The target is thioredoxin from Catellatospora, or possibly one domain of that protein. The site is a surface where helices meet strands: Phe11, Met66 and Phe67 form a hydrophobic patch, Val82 to Glu87 contribute a stretch of strand, and Arg110 to Glu119 add a helical flank.

Target sequence: MGTVEFTTDNFVEQTSGEGITFIDFWAEWCGPCKRFAPVYERAAESHPDITFGKVDTEAQQELAAMFNIQSIPTIMAIRDDVVVYSEPGAMPDAAFTDLIKKVREIDPERLKAAKTEHEDHAH

The starting binder is a 93-residue minibinder with three helices: DDDEDDDELLRKVELAFRFASALIFAAPAVSEELGLSENTLNNFEQQADNAASQFFYYVRRLLRRKLSPDVRRRLEELIDRFASLIRRFFRRR

The two are predicted to dock like this:
């Protein structure tokens, strides 16, 4: 169990629809990325209802470019088709656990409003 | 000549559309609830601008090609969805 490798081929499928997906943008040369990896893997084991993806920015340069990734690691969260977190920087276990909790606790009405049309009336 | 086929380019248009869609509404919907910094809000705007630029870049590349009817239909659908997204975004402001 654990994390899923994201590529340009599977990214849309893996991140679309209801649910929570986290993304760890990383590279092999990145020391802080490697120190964060065990935190990320433990979270993936503890939250089987959440998708924990990884983007190898060296292998997936076009995907990293589309996200405008300028610093690694960058941690991104998508819930119900809305990006709700995107920050550079590794974090300790407690901080990541707290972030996961916050993402789960986002008011669904705010997410619904962000995604839905604001129709005043029909013509 | 070109190593990318039309289906590969169309996939990139769809990817860029999905990013733009996910990012355009992110900051107003959730940023204060998560206690995100002003730097994070700027990141969302920059990422959304980049995704929109990528969308138009790949759309332009496809429009210069002789497209099959199926690829043209799918491209036009994505363009229409993007236009709808932009109209919703401006109405929220």
């Amino acid at each position: 169990m654990g994390t899923v490798e994201f590529t340009t081929d599977n990214f849309v499928e893996q991140t679309s629809g209801e649910g929570i997906t986290f993304i760890d943008f990383w590279a092999e040369w990145c020391g802080p990325c490697k120190r964060f990896a065990p935190v990320y893997e433990r979270a993936a084991e503890s939250h089987p209802d959440i998708t924990f993806g990884k983007v190898d920015t060296e292998a997936q340069q076009e995907l990293a470019a589309m996200f405008n990734i300028q610093s690694i690691p960058t941690i991104m969260a998508i819930r119900d088709d809305v990006v709700v977190y995107s920050e550079p920087g590794a974090m300790p276990d407690a901080a990541f656990t707290d972030l996961i909790k916050k993402v789960r606790e986002i008011d669904p009405e705010r997410l619904k409003a962000a995604k839905t049309e604001h129709e005043d009336h029909a013509h | 000549d070109d190593d990318e086929d039309d289906d590969e380019l169309l996939r990139k248009v769809e990817l860029a559309f999905r990013f733009a869609s996910a990012l355009i509404f992110a900051a107003p919907a959730v940023s204060e609830e998560l206690g995100l910094s002003e730097n994070t809000l700027n990141n969302f705007e920059q990422q959304a601008d980049n995704a929109a630029s990528q969308f138009f870049y790949y759309v332009r590349r496809l429009l210069r090609r002789k497209l099959s009817p199926d690829v043209r239909r799918r491209l036009e659908e994505l363009i229409d969805r993007f236009a709808s997204l932009i109209r919703r975004f401006f109405r929220r402001r």

All structures and binding outcomes here come from prediction, not from measurement. Each round alters the working design, meaning the best binder so far, and is compared with it.

Round 1 tests p.Glu14Pro/p.Glu33Leu. Binder Glu14, in the first helix, has no lasting target contact, while Glu33, in the following loop, rests on target Ile106, hydrogen-bonds to the Asp107 backbone and forms a salt bridge with Arg110. The variant's predicted affinity comes out far behind the working design's, and no reliable bound arrangement emerges. Proline may disrupt the helix, and leucine cannot form the salt bridge, so either could be responsible.

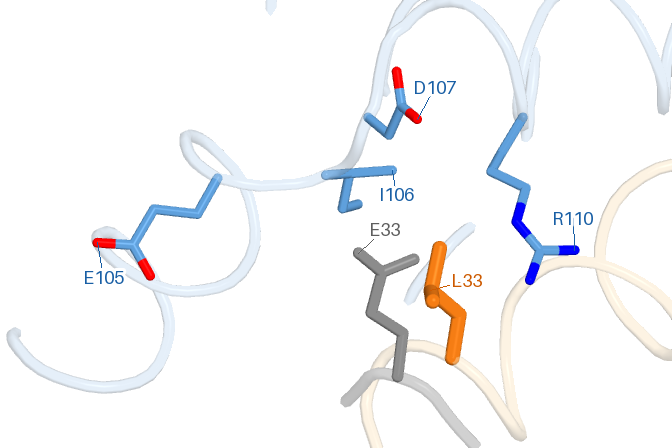
Close-up of p.Glu33Leu with the old side chain in gray, the new one in orange and target residues, including Ile106, Asp107 and Arg110, in blue. The close-ups each come from a single predicted structure, whose polar contacts are dashed; the description keeps to bonds found in a majority of the models.

Round 2 tries p.Leu15Trp/p.Glu33Lys. Binder Leu15, in the first helix, lies against target Phe11, Leu63 and Met66, and Glu33 pairs with target Arg110. In the modelled complex this is an affinity-reducing combination, and the binder's placement is uncertain. Tryptophan may crowd the patch, or lysine may repel the arginine.

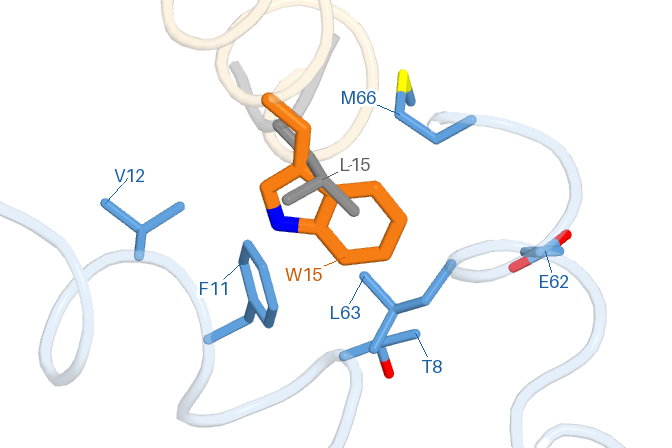
Close-up of p.Leu15Trp with target Phe11, Leu63 and Met66.

Round 3 brings p.Leu15Glu/p.Ala26His, replacing the same leucine and a first-helix alanine that touches target Val83. This binder is a far weaker predicted hit than the working design, with no dependable docking. Burying a charge among hydrophobic side chains is probably costly, although the histidine may also contribute.

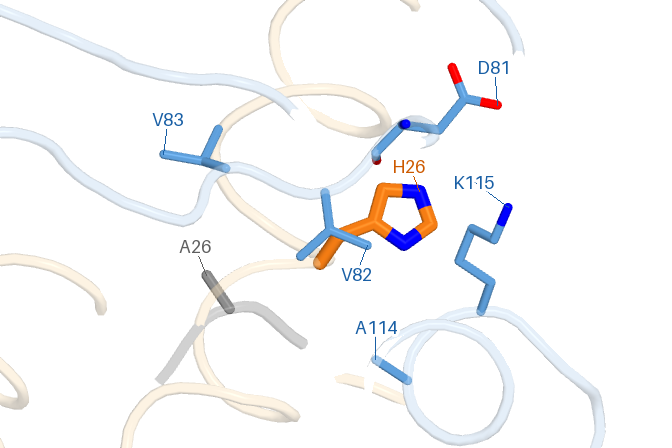
Close-up of p.Ala26His, laid onto the earlier design's pose, with target Val82, Val83 and Ala114.

Round 4 is p.Arg88Ala, in the binder's third helix, where the arginine leans on target Glu117. The change appears to have about no effect on predicted binding and is not kept. Alanine touches target His118, and binder Leu36 loses contact with target Tyr85. The long, charged side chain seems dispensable here.

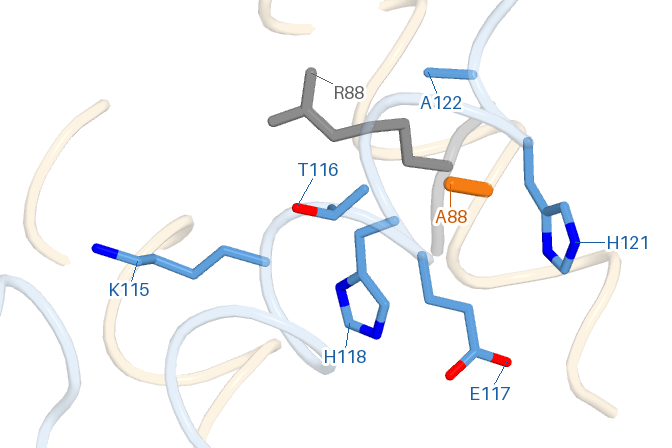
Close-up of p.Arg88Ala with target Glu117 and His118.

Round 5 tests p.Ala26Val alone, at the alanine beside target Val83. Basically, the change pushes predicted binding downward, and the complex cannot be modelled with confidence. Valine branches right next to the backbone, which may be awkward at this spot in the helix, but no contacts are available to confirm that.

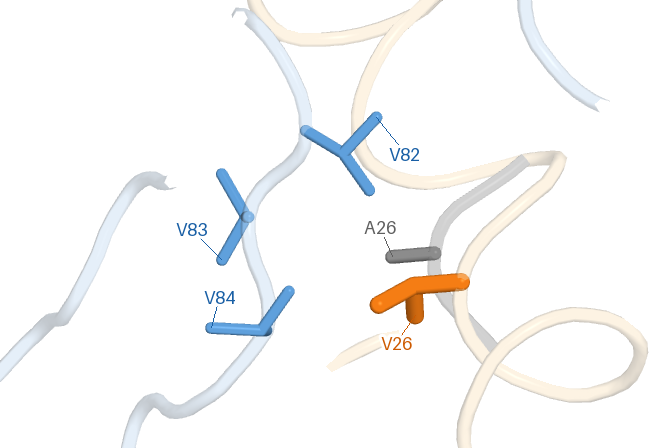
Close-up of p.Ala26Val with target Val82, Val83 and Val84.

Round 6 combines p.Leu15Val/p.Phe25Pro. Binder Leu15 sits on target Phe11, Leu63 and Met66, and Phe25, late in the first helix, meets target Ala114. The result is predicted to be a tighter binder and becomes the working design. Val15 keeps Phe11 and Met66 and trades Leu63 for Thr8, while Pro25 touches target His118. Binder Arg11 also reaches target Thr8. Less bulk may let the helix settle better, but neither change can be credited alone.

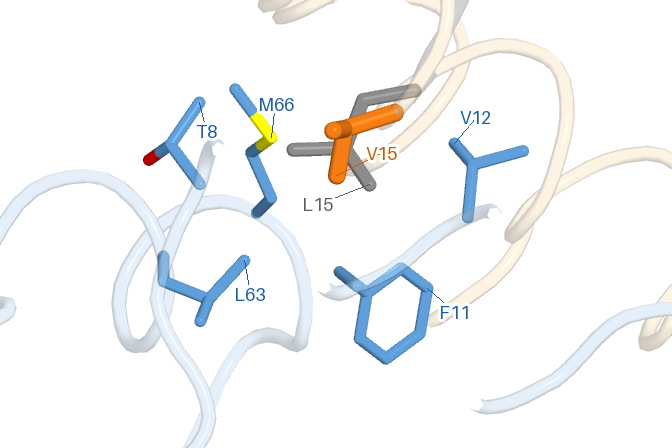
Close-up of p.Leu15Val with target Thr8, Phe11, Leu63 and Met66.

Round 7 tries p.Leu34Trp/p.Gln54Val. The binder's loop residue Leu34 touches target Val84, Lys102 and Ile106, and Gln54, in the second helix, touches target Met66. Set against the working design, predicted affinity comes out about even, so the pair is left aside. Tryptophan additionally reaches target Tyr85 and Val103, and valine stays on Met66. There seems to be room for a large ring, with no evident reward for filling it.

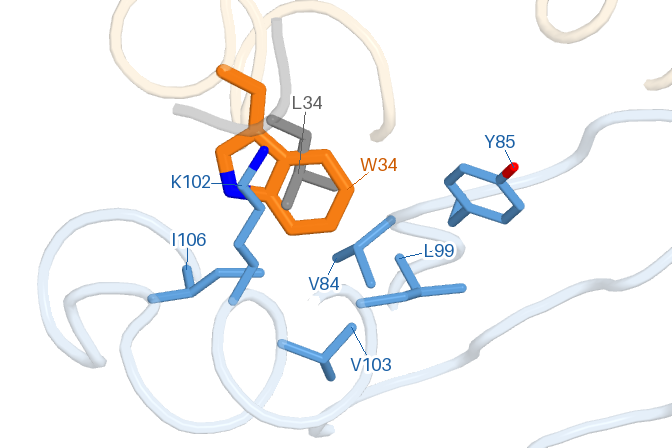
Close-up of p.Leu34Trp with target Val84, Tyr85, Lys102, Val103 and Ile106.

Round 8 is p.Val15Ala/p.Arg61His. Binder Val15 contacts target Thr8, Phe11 and Met66, whereas Arg61, in the second helix, has no consistent partner on the target. The pair is strongly affinity-reducing in the prediction, which finds no trustworthy binding position. Alanine is plausibly too small to cover the patch, though an effect of histidine on the binder's fold cannot be excluded.

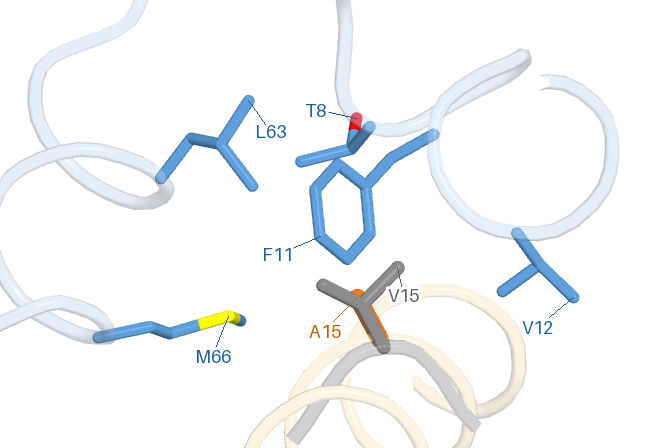
Close-up of p.Val15Ala with target Thr8, Phe11 and Met66.

Round 9 tests p.Ala26Leu, at an alanine that now lies against target Val82. This binder is a comparable predicted hit, and the working design stays. Leucine keeps the Val82 contact. Binder Ser37 gains a hydrogen bond to target Glu87, while the Ala29 backbone loses one to target Arg110. Since leucine is tolerated, size alone is unlikely to explain the valine result; branching may matter, as may the intervening changes to the binder.

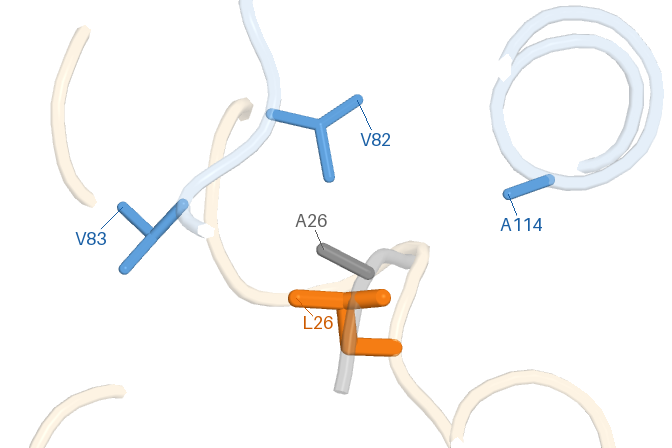
Close-up of p.Ala26Leu with target Val82, Val83 and Ala114.

Round 10 brings p.Ala22Ile/p.Arg92Ser. Binder Ala22, in the first helix, touches target Val82 and shares a backbone-to-backbone hydrogen bond with Val83. Arg92, near the binder's end, has no stable contact at this stage. The pair appears to leave predicted binding about unchanged and is not adopted. Isoleucine preserves the hydrogen bond and lies against target Ile78, Asp81 and Val83, while serine stays clear of the target. The site evidently accepts more bulk at position 22.

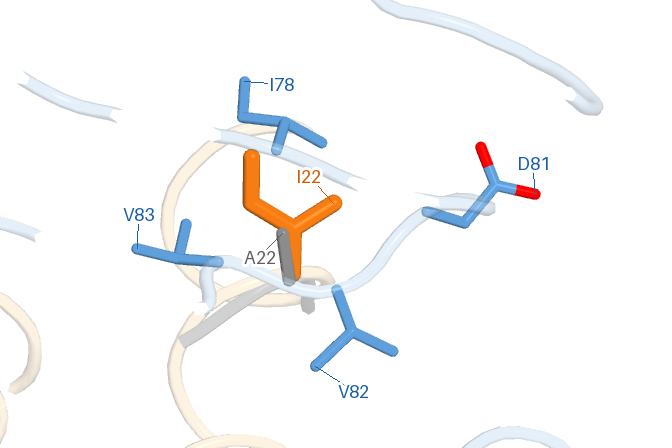
Close-up of p.Ala22Ile with target Ile78, Asp81, Val82 and Val83.

Round 11 tries p.Glu14Ile/p.Pro28Ala. Binder Glu14 only grazes target Val12, and Pro28, in the loop, has no persistent contact. Basically, the pair pushes predicted binding downward. The new side chains engage the target no more than the old ones, but binder Val30 loses target Val84 and Leu34 loses target Lys102. Removing the proline may loosen the loop, though the local contacts do not explain the result.

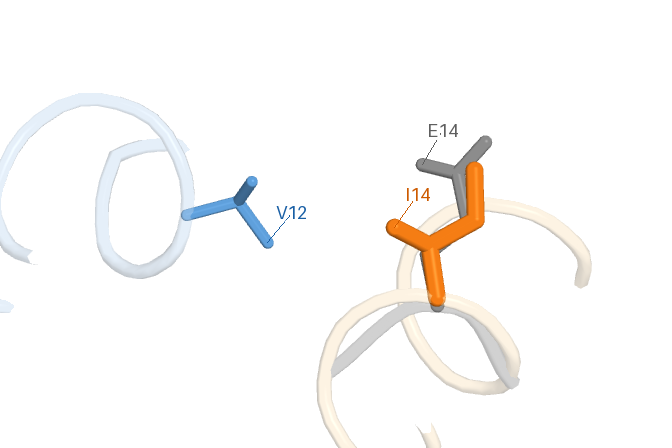
Close-up of p.Glu14Ile with target Val12.

Round 12 is p.Ala29Val/p.Leu34Ala, both in the binder's loop. The Ala29 backbone hydrogen-bonds to target Arg110, and Leu34 rests on target Val84, Lys102 and Ile106. The resulting binder is predicted to be about as tight as the working design, which is retained. Val29 lies against target Arg110 and Leu111, while Ala34 falls out of contact. Either the gain offsets the loss or neither position matters much.

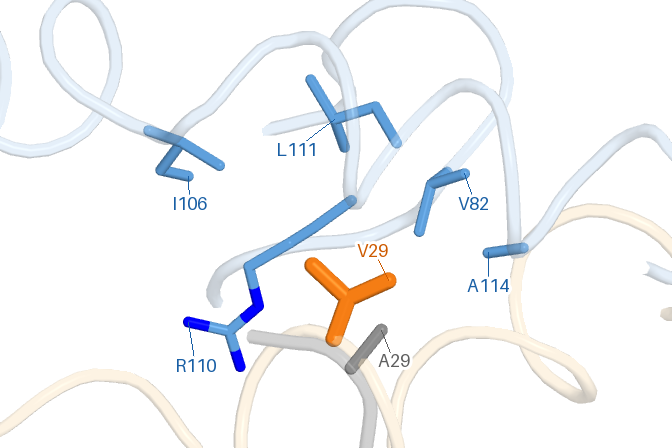
Close-up of p.Ala29Val with target Arg110 and Leu111.

Round 13 tests p.Lys12Leu. This first-helix lysine runs along target Glu62 and Met66 and forms a salt bridge with Glu62. The variant's computed affinity comes out about level, and the lysine stays. Leucine touches both residues and also target Thr8, so added nonpolar contact may make up for a salt bridge that contributes little.

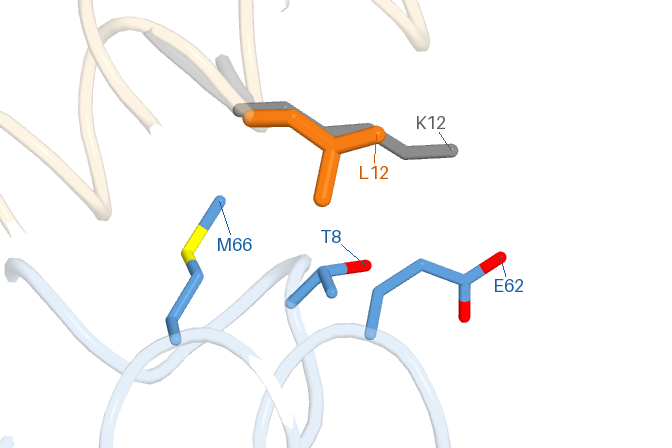
Close-up of p.Lys12Leu with target Thr8, Glu62 and Met66.

Round 14 combines p.Val30Ala/p.Gln47Asn. Binder Val30, in the loop, touches target Val84, and Gln47, in the second helix, hydrogen-bonds to target Ser86 and the Phe67 backbone. For the modelled complex the pair is roughly affinity-neutral, and it is not carried forward. Ala30 still reaches Val84, while the shorter Asn47 bonds to target Asn68 instead. This polar region seems to offer interchangeable partners.

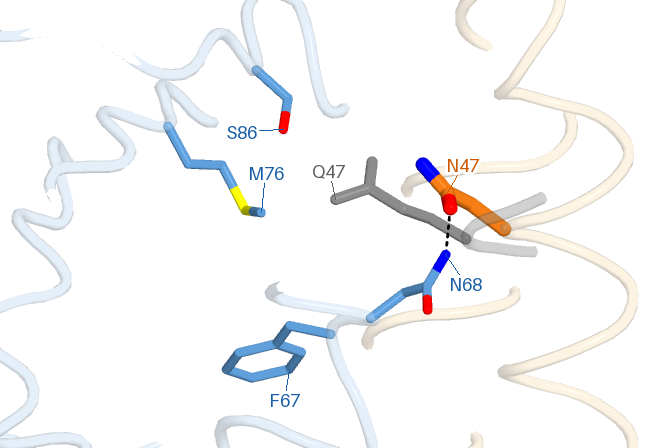
Close-up of p.Gln47Asn with target Phe67, Asn68 and Ser86.

Round 15 tries p.Phe19Ile. The phenylalanine, in the binder's first helix, sits against target Met66, Phe67 and Met76. This binder is a far stronger predicted hit and becomes the working design. Isoleucine keeps Met66 and Phe67 and exchanges Met76 for Phe11, while binder Pro25 and Ala26 gain target Val82 and Val83, respectively. The gain belongs to this single change, probably because a compact aliphatic side chain fits the patch better than a rigid ring and lets the helix reseat along the strand.

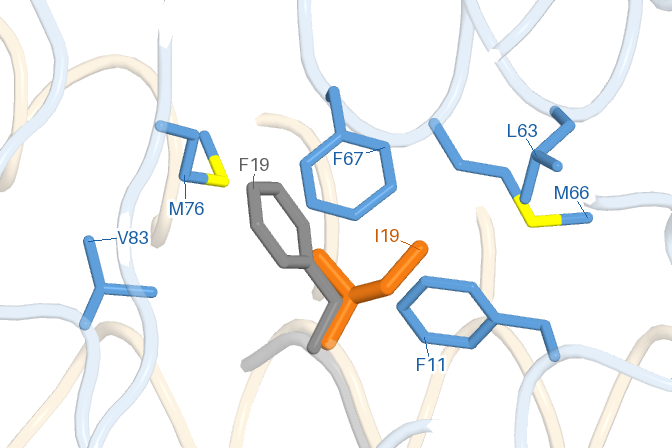
Close-up of p.Phe19Ile with target Phe11, Met66, Phe67 and Met76.

Round 16 is p.Ala22Val/p.Phe44Val. Binder Ala22 makes its backbone hydrogen bond to target Val83, and Phe44, in the second helix, covers target Val83, Tyr85 and Ser86. The pair appears to improve predicted binding and enters the working design. Val22 keeps the bond and adds contact with Ile78, Asp81 and Val83, while Val44 touches only Val83. Binder Leu36, Asn39 and Thr40 gain target Val84, Glu87 and Tyr85, respectively. Removing the ring may let the second helix approach the strand. Similar contacts from isoleucine at 22 brought no gain earlier, but neither valine is tested alone.

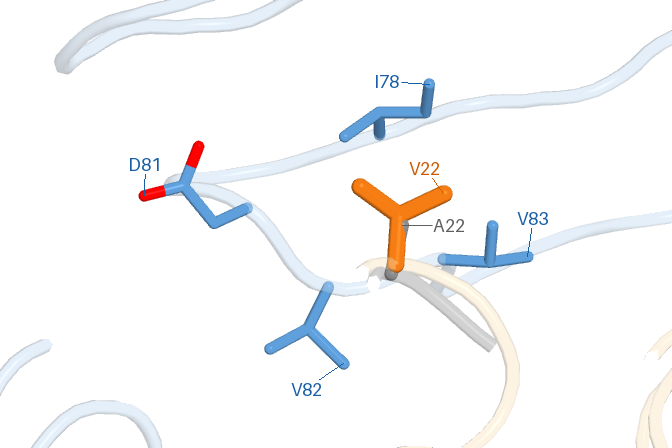
Close-up of p.Ala22Val with target Ile78, Asp81, Val82 and Val83.

Round 17 tests p.Arg18His/p.Val22Met. Binder Arg18, in the first helix, touches target Phe11 and Val12, hydrogen-bonds to Thr15 and forms a salt bridge with Asp81. Val22 lies on target Ile78, Asp81 and Val83. Basically, the pair moves predicted binding nowhere, and it is dropped. Histidine keeps Phe11, Val12 and a bond to Thr15 and adds Ser16, but lacks the salt bridge. Methionine reaches Phe11 and retains the backbone bond to Val83. Preserved packing may matter more here than charge.

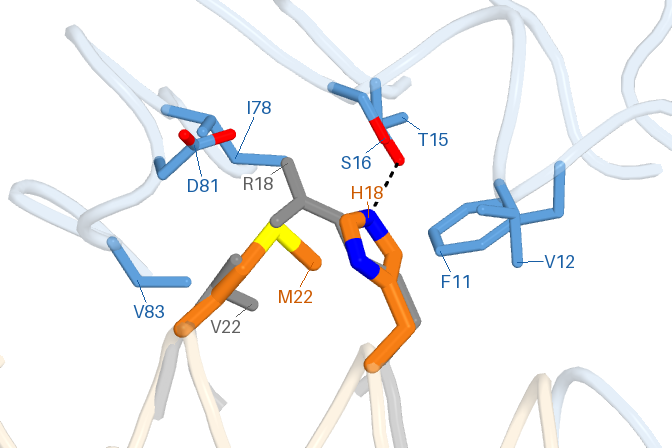
Close-up of p.Arg18His/p.Val22Met with target Phe11, Val12, Thr15, Ile78, Asp81 and Val83.

Round 18 brings p.Lys12Glu/p.Arg18His, replacing the binder's salt-bridge partners for target Glu62 and Asp81. The variant is predicted to bind about as tightly as the working design and does not replace it. Glu12 touches only target Met66, and His18 repeats its previous contacts. Both bridges disappear without a clear penalty, suggesting that they add little.

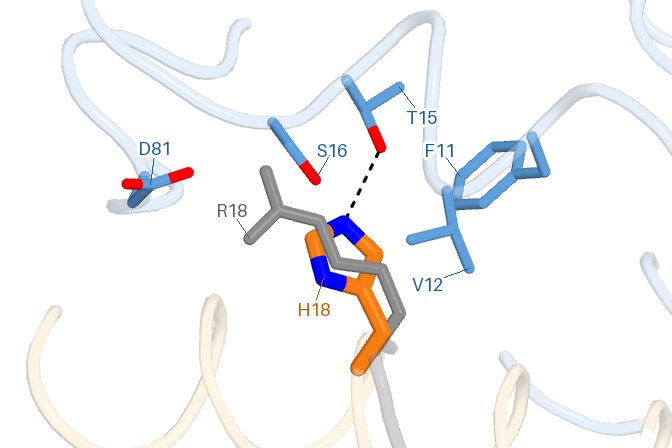
Close-up of p.Arg18His with target Phe11, Val12, Thr15, Ser16 and Asp81.

Round 19 tries p.Val22Met/p.Leu23Ile. Binder Val22 contacts target Ile78, Asp81 and Val83, and its neighbor Leu23 also rests on Val83. Predicted affinity comes out about even with the working design, which stands. Met22 again reaches target Phe11, and Ile23 shifts to target Phe67. Binder Glu33 swaps its salt bridge with target Arg110 for a backbone hydrogen bond. These hydrophobic side chains seem able to share the surface in more than one way.

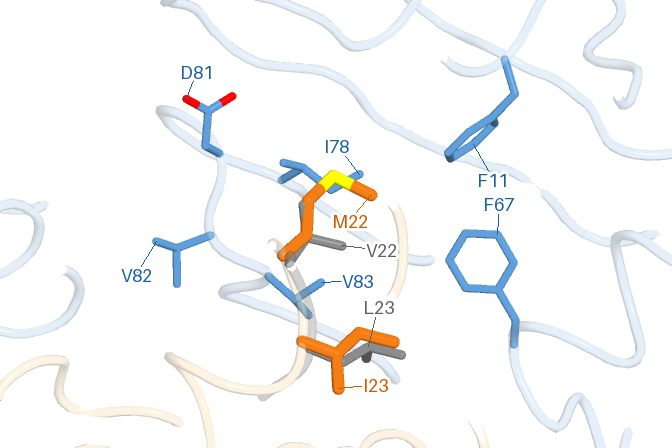
Close-up of p.Val22Met/p.Leu23Ile with target Phe11, Phe67, Ile78, Asp81 and Val83.

The best design overall is the one from round 16, carrying p.Leu15Val/p.Phe19Ile/p.Ala22Val/p.Phe25Pro/p.Phe44Val. It is predicted to bind far better than the starting design, and its interface is modelled with confidence.

Its sequence is: DDDEDDDELLRKVEVAFRIASVLIPAAPAVSEELGLSENTLNNVEQQADNAASQFFYYVRRLLRRKLSPDVRRRLEELIDRFASLIRRFFRRR

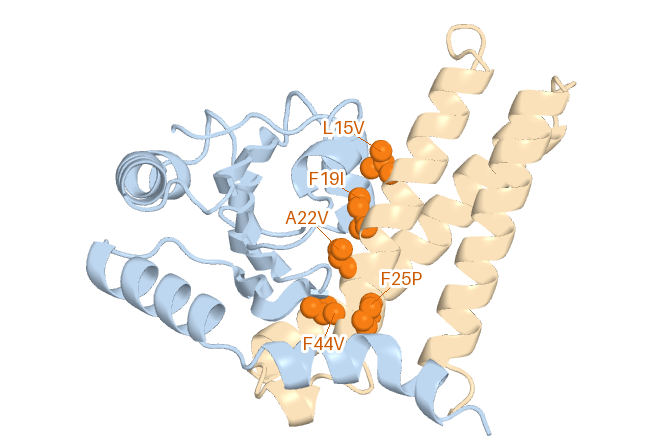
The whole final complex, with the target in pale blue, the binder in pale orange and the side chains that differ from the start as orange spheres.

For this target, the predictions favor compact aliphatic side chains on the binder's first helix. Valine at 15 and isoleucine at 19 cover target Phe11, Met66 and Phe67, with position 19 giving the clearest evidence. Position 22 takes valine or methionine and keeps a backbone hydrogen bond to target Val83, with leucine or isoleucine beside it at 23. Every predicted improvement replaces a phenylalanine, at 19, 25 or 44, with something smaller, although the latter two come with partner changes.

Around this core, the favored design uses polar second-helix residues at 40, 43, 47 and 50 to hydrogen-bond with target Ser86, Glu87 and the backbone from Ala65 to Phe67. The predictions are tolerant at binder positions 12, 18, 34 and 88, where extra contacts or salt bridges make little apparent difference.

The predictions argue against valine at 26 and, less certainly because the changes come in pairs, against tryptophan, glutamate or alanine at 15 and proline at 14. On the same paired evidence, they favor keeping Pro28 in the binder's loop and Glu33 opposite target Arg110.